Designing a minibinder against thioredoxin-dependent peroxiredoxin

The starting design is a 90-residue helical minibinder that rests on helices and loops of its target, thioredoxin-dependent peroxiredoxin.

Target sequence: MSLQVGQPAPDFTRRSDDGRTVSLQERRGQWTVLYFYPRASSAGCSIEAQRFEAALPEFERHGAQVIGVSTDTEARQARFRDTCSLTFPLIPDSDRSLAQAYGVIGGLSGLLGMTSRATFLIDPHGTVTWIHRSANPMTHVTGALKELEAAPRTGAATS

Starting design: GFRRAIRTFRRSLRIMLRAQREGRPLTPEELAEAAAAASYLDREYRRYRRHPERYSPRERRFYRLAAALFYYGLPLEEAHRRFAREFRGQ

Predicted starting complex, target first:
């Protein structure tokens, strides 16, 4: 199933590399930047993650949280976190089920058992409002921030 | 061009390998430099990909190596070994 802008983001509840429970449903009322990267600790992924980390104050100002996902094991994600001094959750998607739900397993990356590089912006209601699919590790942080800056300010979910 | 692309790749490898071997994140200066290198190499790779027949076999191997490193997760030590084997010394 090909996920499209305007559709509900596939729900999930997962453990991060450092033991936090990450649930998309429990994050209603906040924006979520969910990004997939091919391989923890690789050059492009390390640059991208550190740029996401440096930008966390800007994401927070827009009511947004950042979550990273790759098919790497918990141990490899934890090492990635430690080496790059990352504070946002990293989800070890070892069975590829989250990547499959978001449609980011395929092409050359899928042949190597990795996700393609992609970022999903999910609004406070759980709706996908922006999708960026690009191998370029440099465009995901700036693209997500630009979309958040353009987003309506009253998008916070009410229950 | 190709000569600048090689220099850019070599410098970014050096910066990233040093940080990895020291077990630390890139400094803000190092991160900015590595990011600029990635952006430049992305532009050169896209130019190469549009007309790969215009490039020598050696140039094609370089751009595939650069893509493997920055897009597809090739480990830094392996990228360094491949680069040194074929592209060191110009």
């Amino acid at each position: 199933m090909s996920l499209q802008v305007g559709q509900p983001a596939p729900d999930f509840t997962r453990r991060s590399d450092d033991g936090r429970t990450v649930s998309l449903q429990e994050r209603r009322g906040q924006w979520t930047v969910l990004y997939f990267y091919p391989r923890a600790s690789s050059a492009g992924c390390s640059i991208e993650a550190q740029r996401f980390e440096a930008a966390l104050p800007e994401f927070e100002r827009h009511g947004a949280q950042v979550i990273g996902v790759s098919t790497d094991t918990e141990a490899r994600q934890a090492r990635f976190r430690d080496t790059c001094s990352l504070t946002f959750p990293l989800i070890p998607d070892s069975d590829r089920s989250l990547a499959q739900a978001y449609g980011v397993i395929g092409g050359l990356s899928g042949l190597l058992g990795m996700t393609s590089r992609a970022t999903f912006l999910i609004d406070p209601h759980g709706t996908v409002t922006w999708i960026h699919r690009s191998a370029n590790p440099m465009t995901h942080v700036t693209g997500a921030l630009k979309e958040l800056e353009a987003a309506p300010r009253t998008g916070a979910a009410t229950s | 061009g190709f000569r600048r692309a090689i220099r850019t790749f070599r410098r970014s490898l050096r910066i990233m390998l040093r940080a990895q071997r020291e077990g630390r994140p890139l400094t803000p200066e190092e991160l900015a430099e590595a990011a600029a290198a990635a952006s430049y190499l992305d532009r050169e790779y896209r130019r190469y990909r549009r007309h790969p027949e215009r490039y020598s076999p050696r140039e094609r191997r370089f751009y595939r190596l650069a893509a493997a490193l920055f897009y597809y997760g090739l480990p830094l030590e392996e990228a360094h070994r491949r680069f040194a084997r074929e592209f060191r010394g110009q």

The binder's M16, L31, A34 and F70 gather around target I47, while its second helix runs past target M138 and N136. Its third helix and the following loop meet target A43, R117 and R39. All structures and outcomes here are computed by a model, with no experimental check. Each variant is compared with the working design, the best so far, and substitutions always name binder residues.

1. Problem: What does L69F do in the third helix? Solution: Predicted affinity increases. Phenylalanine lies against target A43 as leucine did, and binder L76 gains contact with target S42. A small adjustment in the fit may be responsible, but the contacts show no special need for a ring. L69F enters the working design.

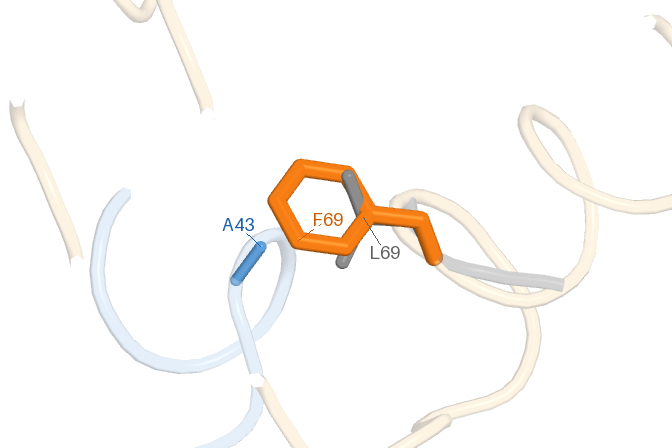
L69F beside target A43, with the old side chain gray, the new one orange and target residues blue. Here and below, any dashes link polar atoms that lie close in one sampled model; only those that persist from model to model count as bonds in the text.

2. Problem: How do M16I, A34I and L76K fare together? Solution: The variant is expected to be a much weaker binder. Methionine reached target A43 and I47, whereas the shorter isoleucine only grazes A43. Binder I34 still meets target I47, but K76 lets go of target S42 and A43, and binder L26 stops packing against target Q50. Lost nonpolar packing is a plausible cause, though no substitution is isolated.

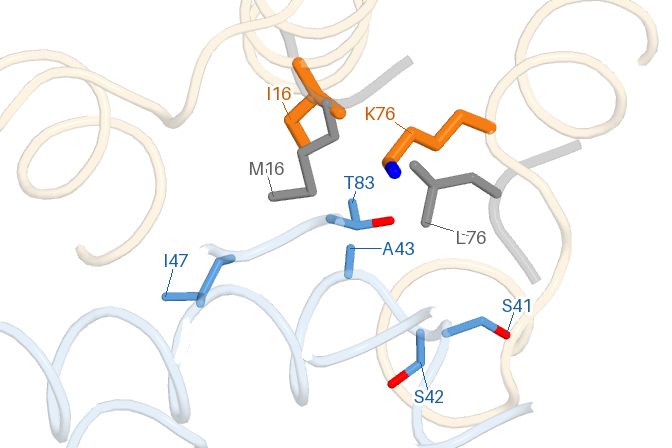
L76K and M16I with target S41, S42, A43, I47 and T83.

3. Problem: What follows when Y71F removes a hydroxyl from the third helix? Solution: Predicted affinity decreases sharply. The ring still covers target A135, N136 and P137, but its backbone hydrogen bond to target R117 disappears. Binder A38 and L76 also lose their packing, while binder F70 gains a backbone bond with target G44. Such scattered changes suggest that the whole binder shifts.

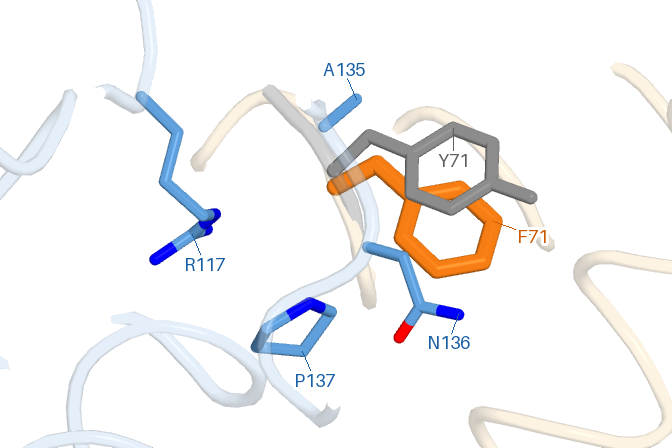
Y71F with target R117, A135, N136 and P137.

4. Problem: What is the effect of S56T, in a binder loop? Solution: It is predicted to be neutral. Neither serine nor threonine makes lasting contact with the target, so the added methyl group probably has nothing to act on. The working design stays the same.

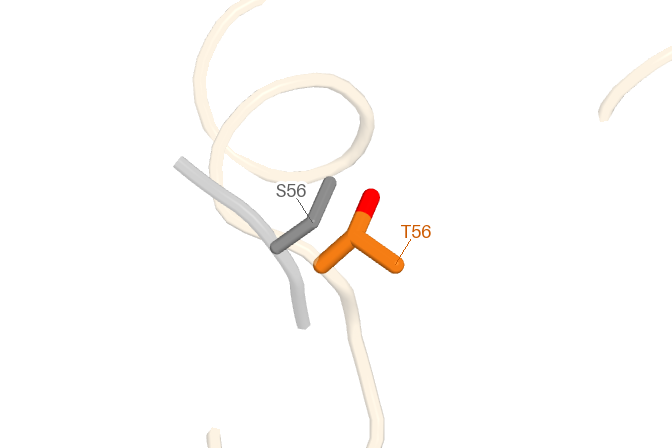
S56T, with no target residue near enough to be drawn.

5. Problem: How does a flexible, charged side chain do in Y71K? Solution: The predicted effect is negative. Lysine keeps the backbone bond to target R117 and the contact with A135, but gives up N136 and P137. Binder L76 also leaves target S42 and A43. A slender chain seems a poor replacement for tyrosine's broad face.

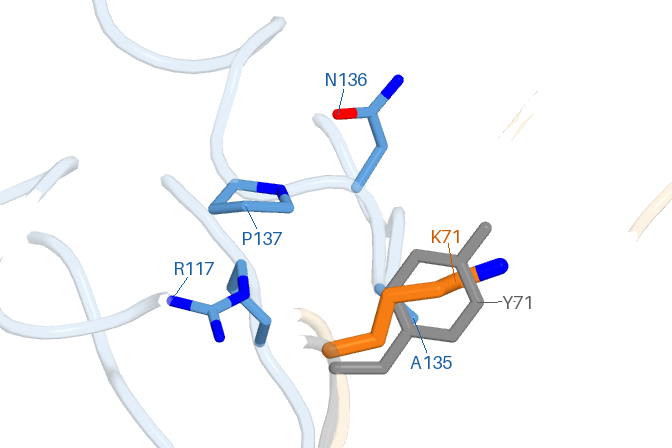
Y71K with target R117, A135, N136 and P137.

6. Problem: What happens with L76F in the fourth helix? Solution: Predicted affinity is essentially unchanged. Phenylalanine sits against target S42 and A43 just as leucine does. There appears to be room for a ring but no reward for it, and leucine stays.

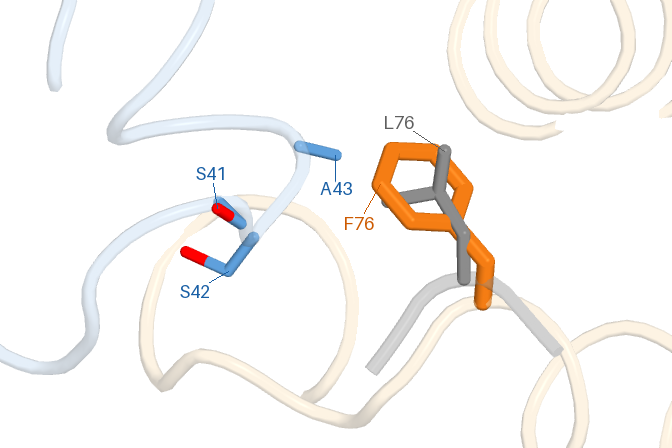
L76F with target S41, S42 and A43.

7. Problem: What does G73K do in the loop after the third helix? Solution: It is predicted to be strongly deleterious. The glycine backbone formed a hydrogen bond to target R39, but the model cannot place the lysine variant reliably, so its contacts are unknown. Lysine may strain a turn suited to glycine, or bring positive charge too near that arginine.

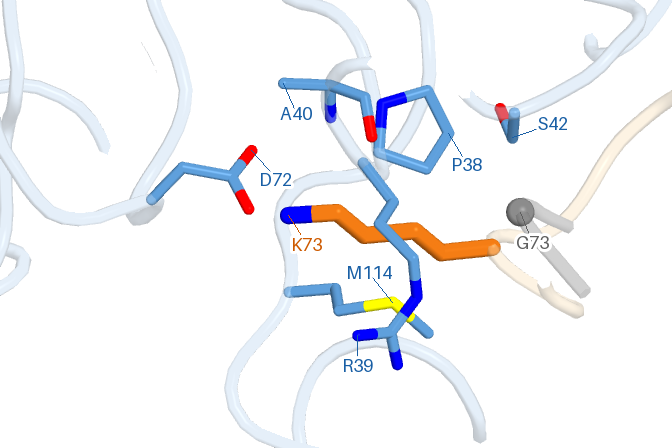
G73K laid onto the earlier design's pose, with target P38, R39, A40, S42, D72 and M114.

8. Problem: How does P75E, in the same loop, compare? Solution: The predicted effect is neutral. Glutamate keeps proline's packing against target R39 and adds salt bridges to target R39 and R76, while binder L76 loses target S42. Exposed salt bridges often gain little because water competes for the charges, which may apply here. Proline is retained.

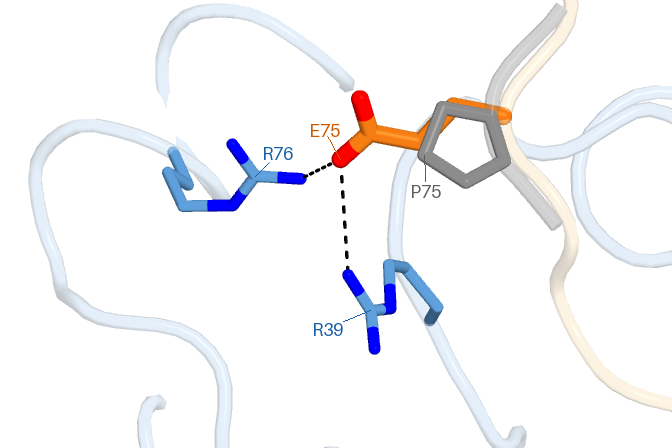
P75E with target R39 and R76.

9. Problem: What comes of a branched side chain in Y71I? Solution: A large decrease in affinity is predicted. Isoleucine holds only target A135, losing N136, P137 and the backbone bond to R117. Binder Y72 and L76 lose their packing too. Taken with Y71F and Y71K, this suggests that neither hydrophobicity nor a ring alone replaces tyrosine.

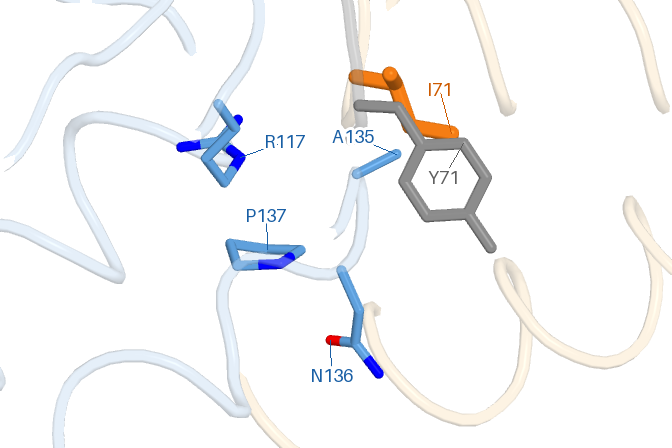
Y71I with target R117, A135, N136 and P137.

10. Problem: What is the joint effect of A35S, R47A and F69A? Solution: The combination is predicted to be beneficial. Serine keeps alanine's contact with target M138, and binder position 47 has no persistent contact in either form. Binder A69 trades packing on target A43 for a hydrogen bond between its backbone and that of target G44. Binder P25 gains target S85 and binder F70 gains target A43, while binder L76 loses target S42. The small alanine may let the backbones approach, but the credit cannot be divided. All three substitutions join the working design.

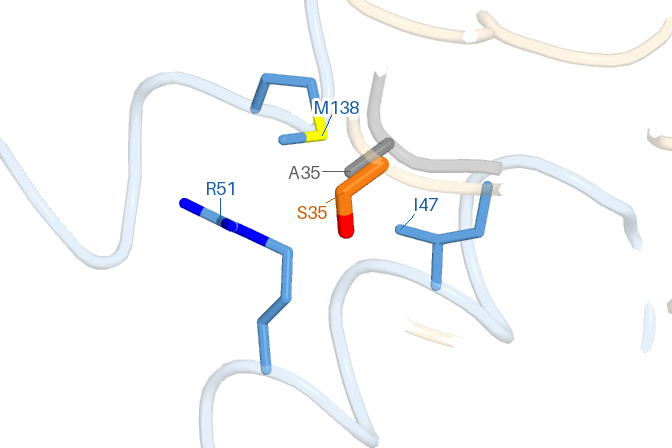
A35S with target I47, R51 and M138.

11. Problem: Where do A34G, A69E and P75K lead? Solution: Predicted affinity decreases. Without alanine's methyl group, binder G34 hardly reaches target I47. Binder E69 touches target A43 but loses the backbone bond to G44, and binder F70 slips off target A43. Lysine still packs against target R39, but puts positive charge near target R39 and R76. Any of these changes could contribute.

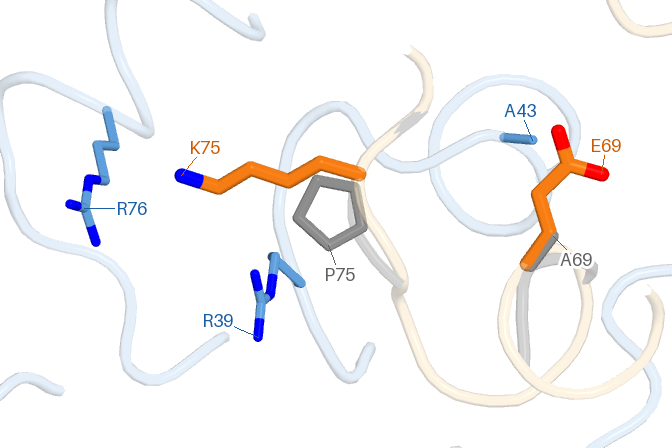
P75K and A69E with target R39, A43 and R76.

12. Problem: How do P25E, L26F and S39D affect the design? Solution: The predicted effect is strongly negative. Binder E25 keeps target S85 but loses C84, while F26 preserves both the packing and the backbone bond with target Q50. Binder D39 presses on target M138, which serine only brushed, and binder L31 loses target I47. Losing proline's rigidity or placing a charge against methionine might each be costly.

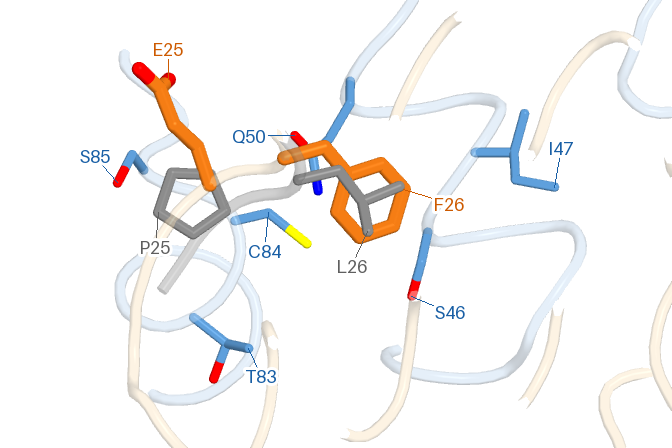
P25E and L26F with target S46, I47, Q50, T83, C84 and S85.

13. Problem: What does A38R do in the second helix? Solution: This variant is expected to be a far weaker binder. Arginine adds target P137 to alanine's contact with M138, but binder L31 comes away from target I47. The long, charged side chain finds no salt bridge on this nonpolar patch and may lever the helix outward.

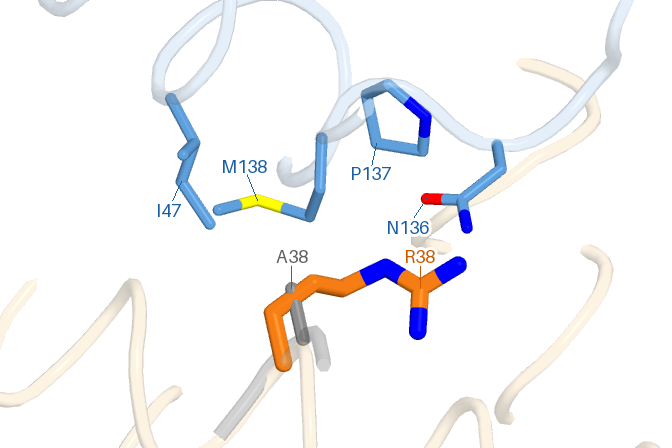
A38R with target I47, N136, P137 and M138.

14. Problem: What results from D42T, G73A and L76V? Solution: The set is predicted to be deleterious. Threonine loses aspartate's hydrogen bond to target N136 and scarcely reaches it. Binder A73 packs against target R39 and M114 but lacks glycine's backbone bond, while V76 keeps target A43. Binder L31, Y72 and P75 all lose packing. The result fits a preference for glycine at 73 without isolating it.

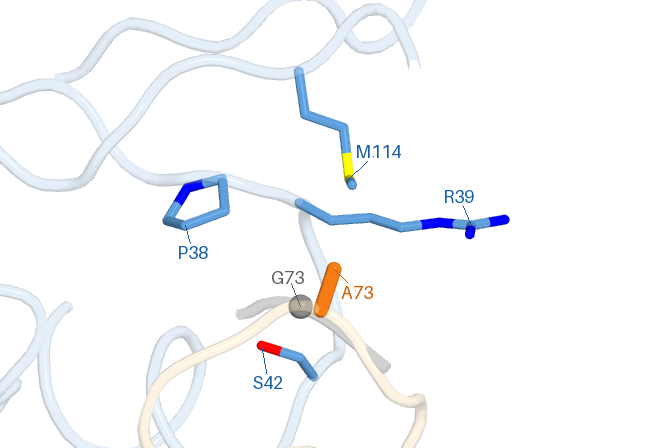
G73A with target P38, R39, S42 and M114.

15. Problem: How does the design respond to the bulk of D42W? Solution: Predicted affinity stays about level. Tryptophan replaces the hydrogen bond to target N136 with packing across A135 and N136. Binder F70 and Y71 lose their backbone bonds to target R117, and Y71 also leaves target N136. The broad ring may compensate, so those bonds do not appear indispensable. Aspartate stays.

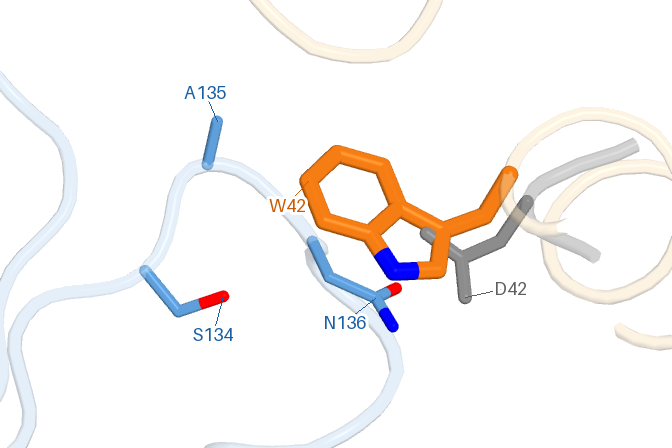
D42W with target S134, A135 and N136.

16. Problem: What do F70D, L74F and L76F do together? Solution: Predicted affinity decreases steeply. Binder F70 packed against target A43 and I47 with a backbone bond to R117, whereas aspartate only skims the surface. Position 74 remains marginal, and F76 keeps target A43. Since L76F alone was neutral in an earlier working design, replacing the nonpolar ring at 70 with a charge is the likeliest cause, although L74F is not excluded.

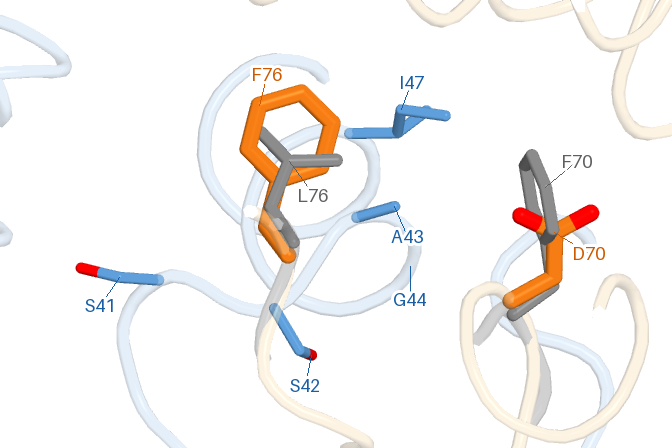
F70D and L76F with target S41, S42, A43, G44 and I47.

17. Problem: What is the outcome of R24Y, P25S and Y72F? Solution: The variant is expected to be a weaker binder. Binder Y24, like arginine, only brushes target T83, and F72 keeps tyrosine's contact with target A135. Binder S25 holds target C84 but drops S85, and binder L31 loses target I47. As with P25E, removing proline may loosen the loop, but neither variant tests that alone.

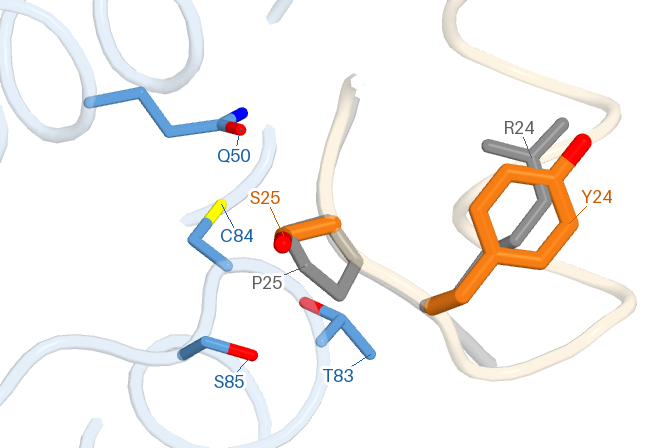
P25S and R24Y with target Q50, T83, C84 and S85.

18. Problem: How do G23Q, D42Y and L76T perform as a group? Solution: They are predicted to be neutral. Binder Q23, like glycine, stays at the fringe near target T83. Binder Y42 packs against target N136 without aspartate's hydrogen bond, and binder F70 and Y71 lose their bonds to target R117, as with D42W. Threonine exchanges leucine's packing for hydrogen bonds to the backbone of target S41 and A43. Gains and losses may cancel, and none of these substitutions is kept.

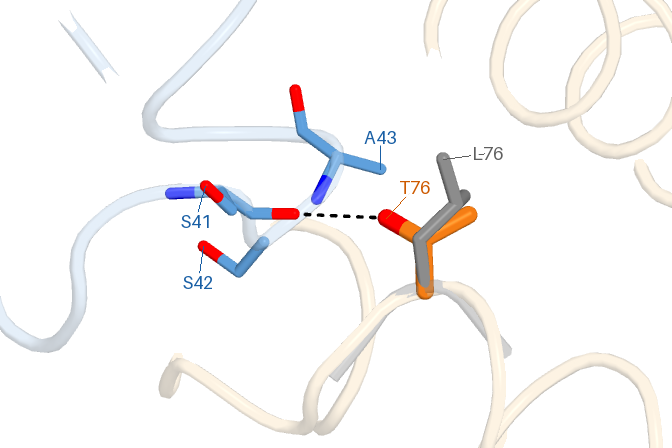
L76T with target S41, S42 and A43.

The best design overall is variant 10, which differs from the start by A35S, R47A and L69A. It is expected to be a stronger binder than the starting design, and its interface is modelled with confidence.

Final design: GFRRAIRTFRRSLRIMLRAQREGRPLTPEELAEASAAASYLDREYRAYRRHPERYSPRERRFYRLAAAAFYYGLPLEEAHRRFAREFRGQ

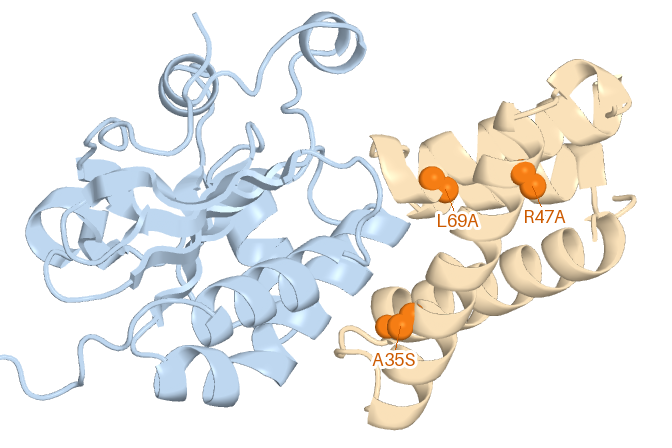
The final complex, with the target pale blue, the binder pale orange and side chains that differ from the start as orange spheres.

What does this target want from a binder? The predictions favor nonpolar cover for target A43 and I47, supplied by binder M16, L31, A34 and F70, though the evidence comes largely from combined substitutions. Single substitutions more directly support tyrosine at binder 71 against target A135 to P137, alanine over arginine at 38 beside target M138, and glycine over lysine at 73 beside target R39. The best combination also has proline at binder 25, serine at 35 and alanine at 69, whose backbone bonds to target G44.

Binder position 42 accepts aspartate or a large aromatic, 76 accepts leucine, phenylalanine and, in combination, threonine, and 75 accepts glutamate without predicted gain. The predictions argue against replacing binder Y71 or G73 and against bulk or charge facing target M138. More tentatively, they disfavor charge against target A43 and I47, and positive charge near target R39 and R76.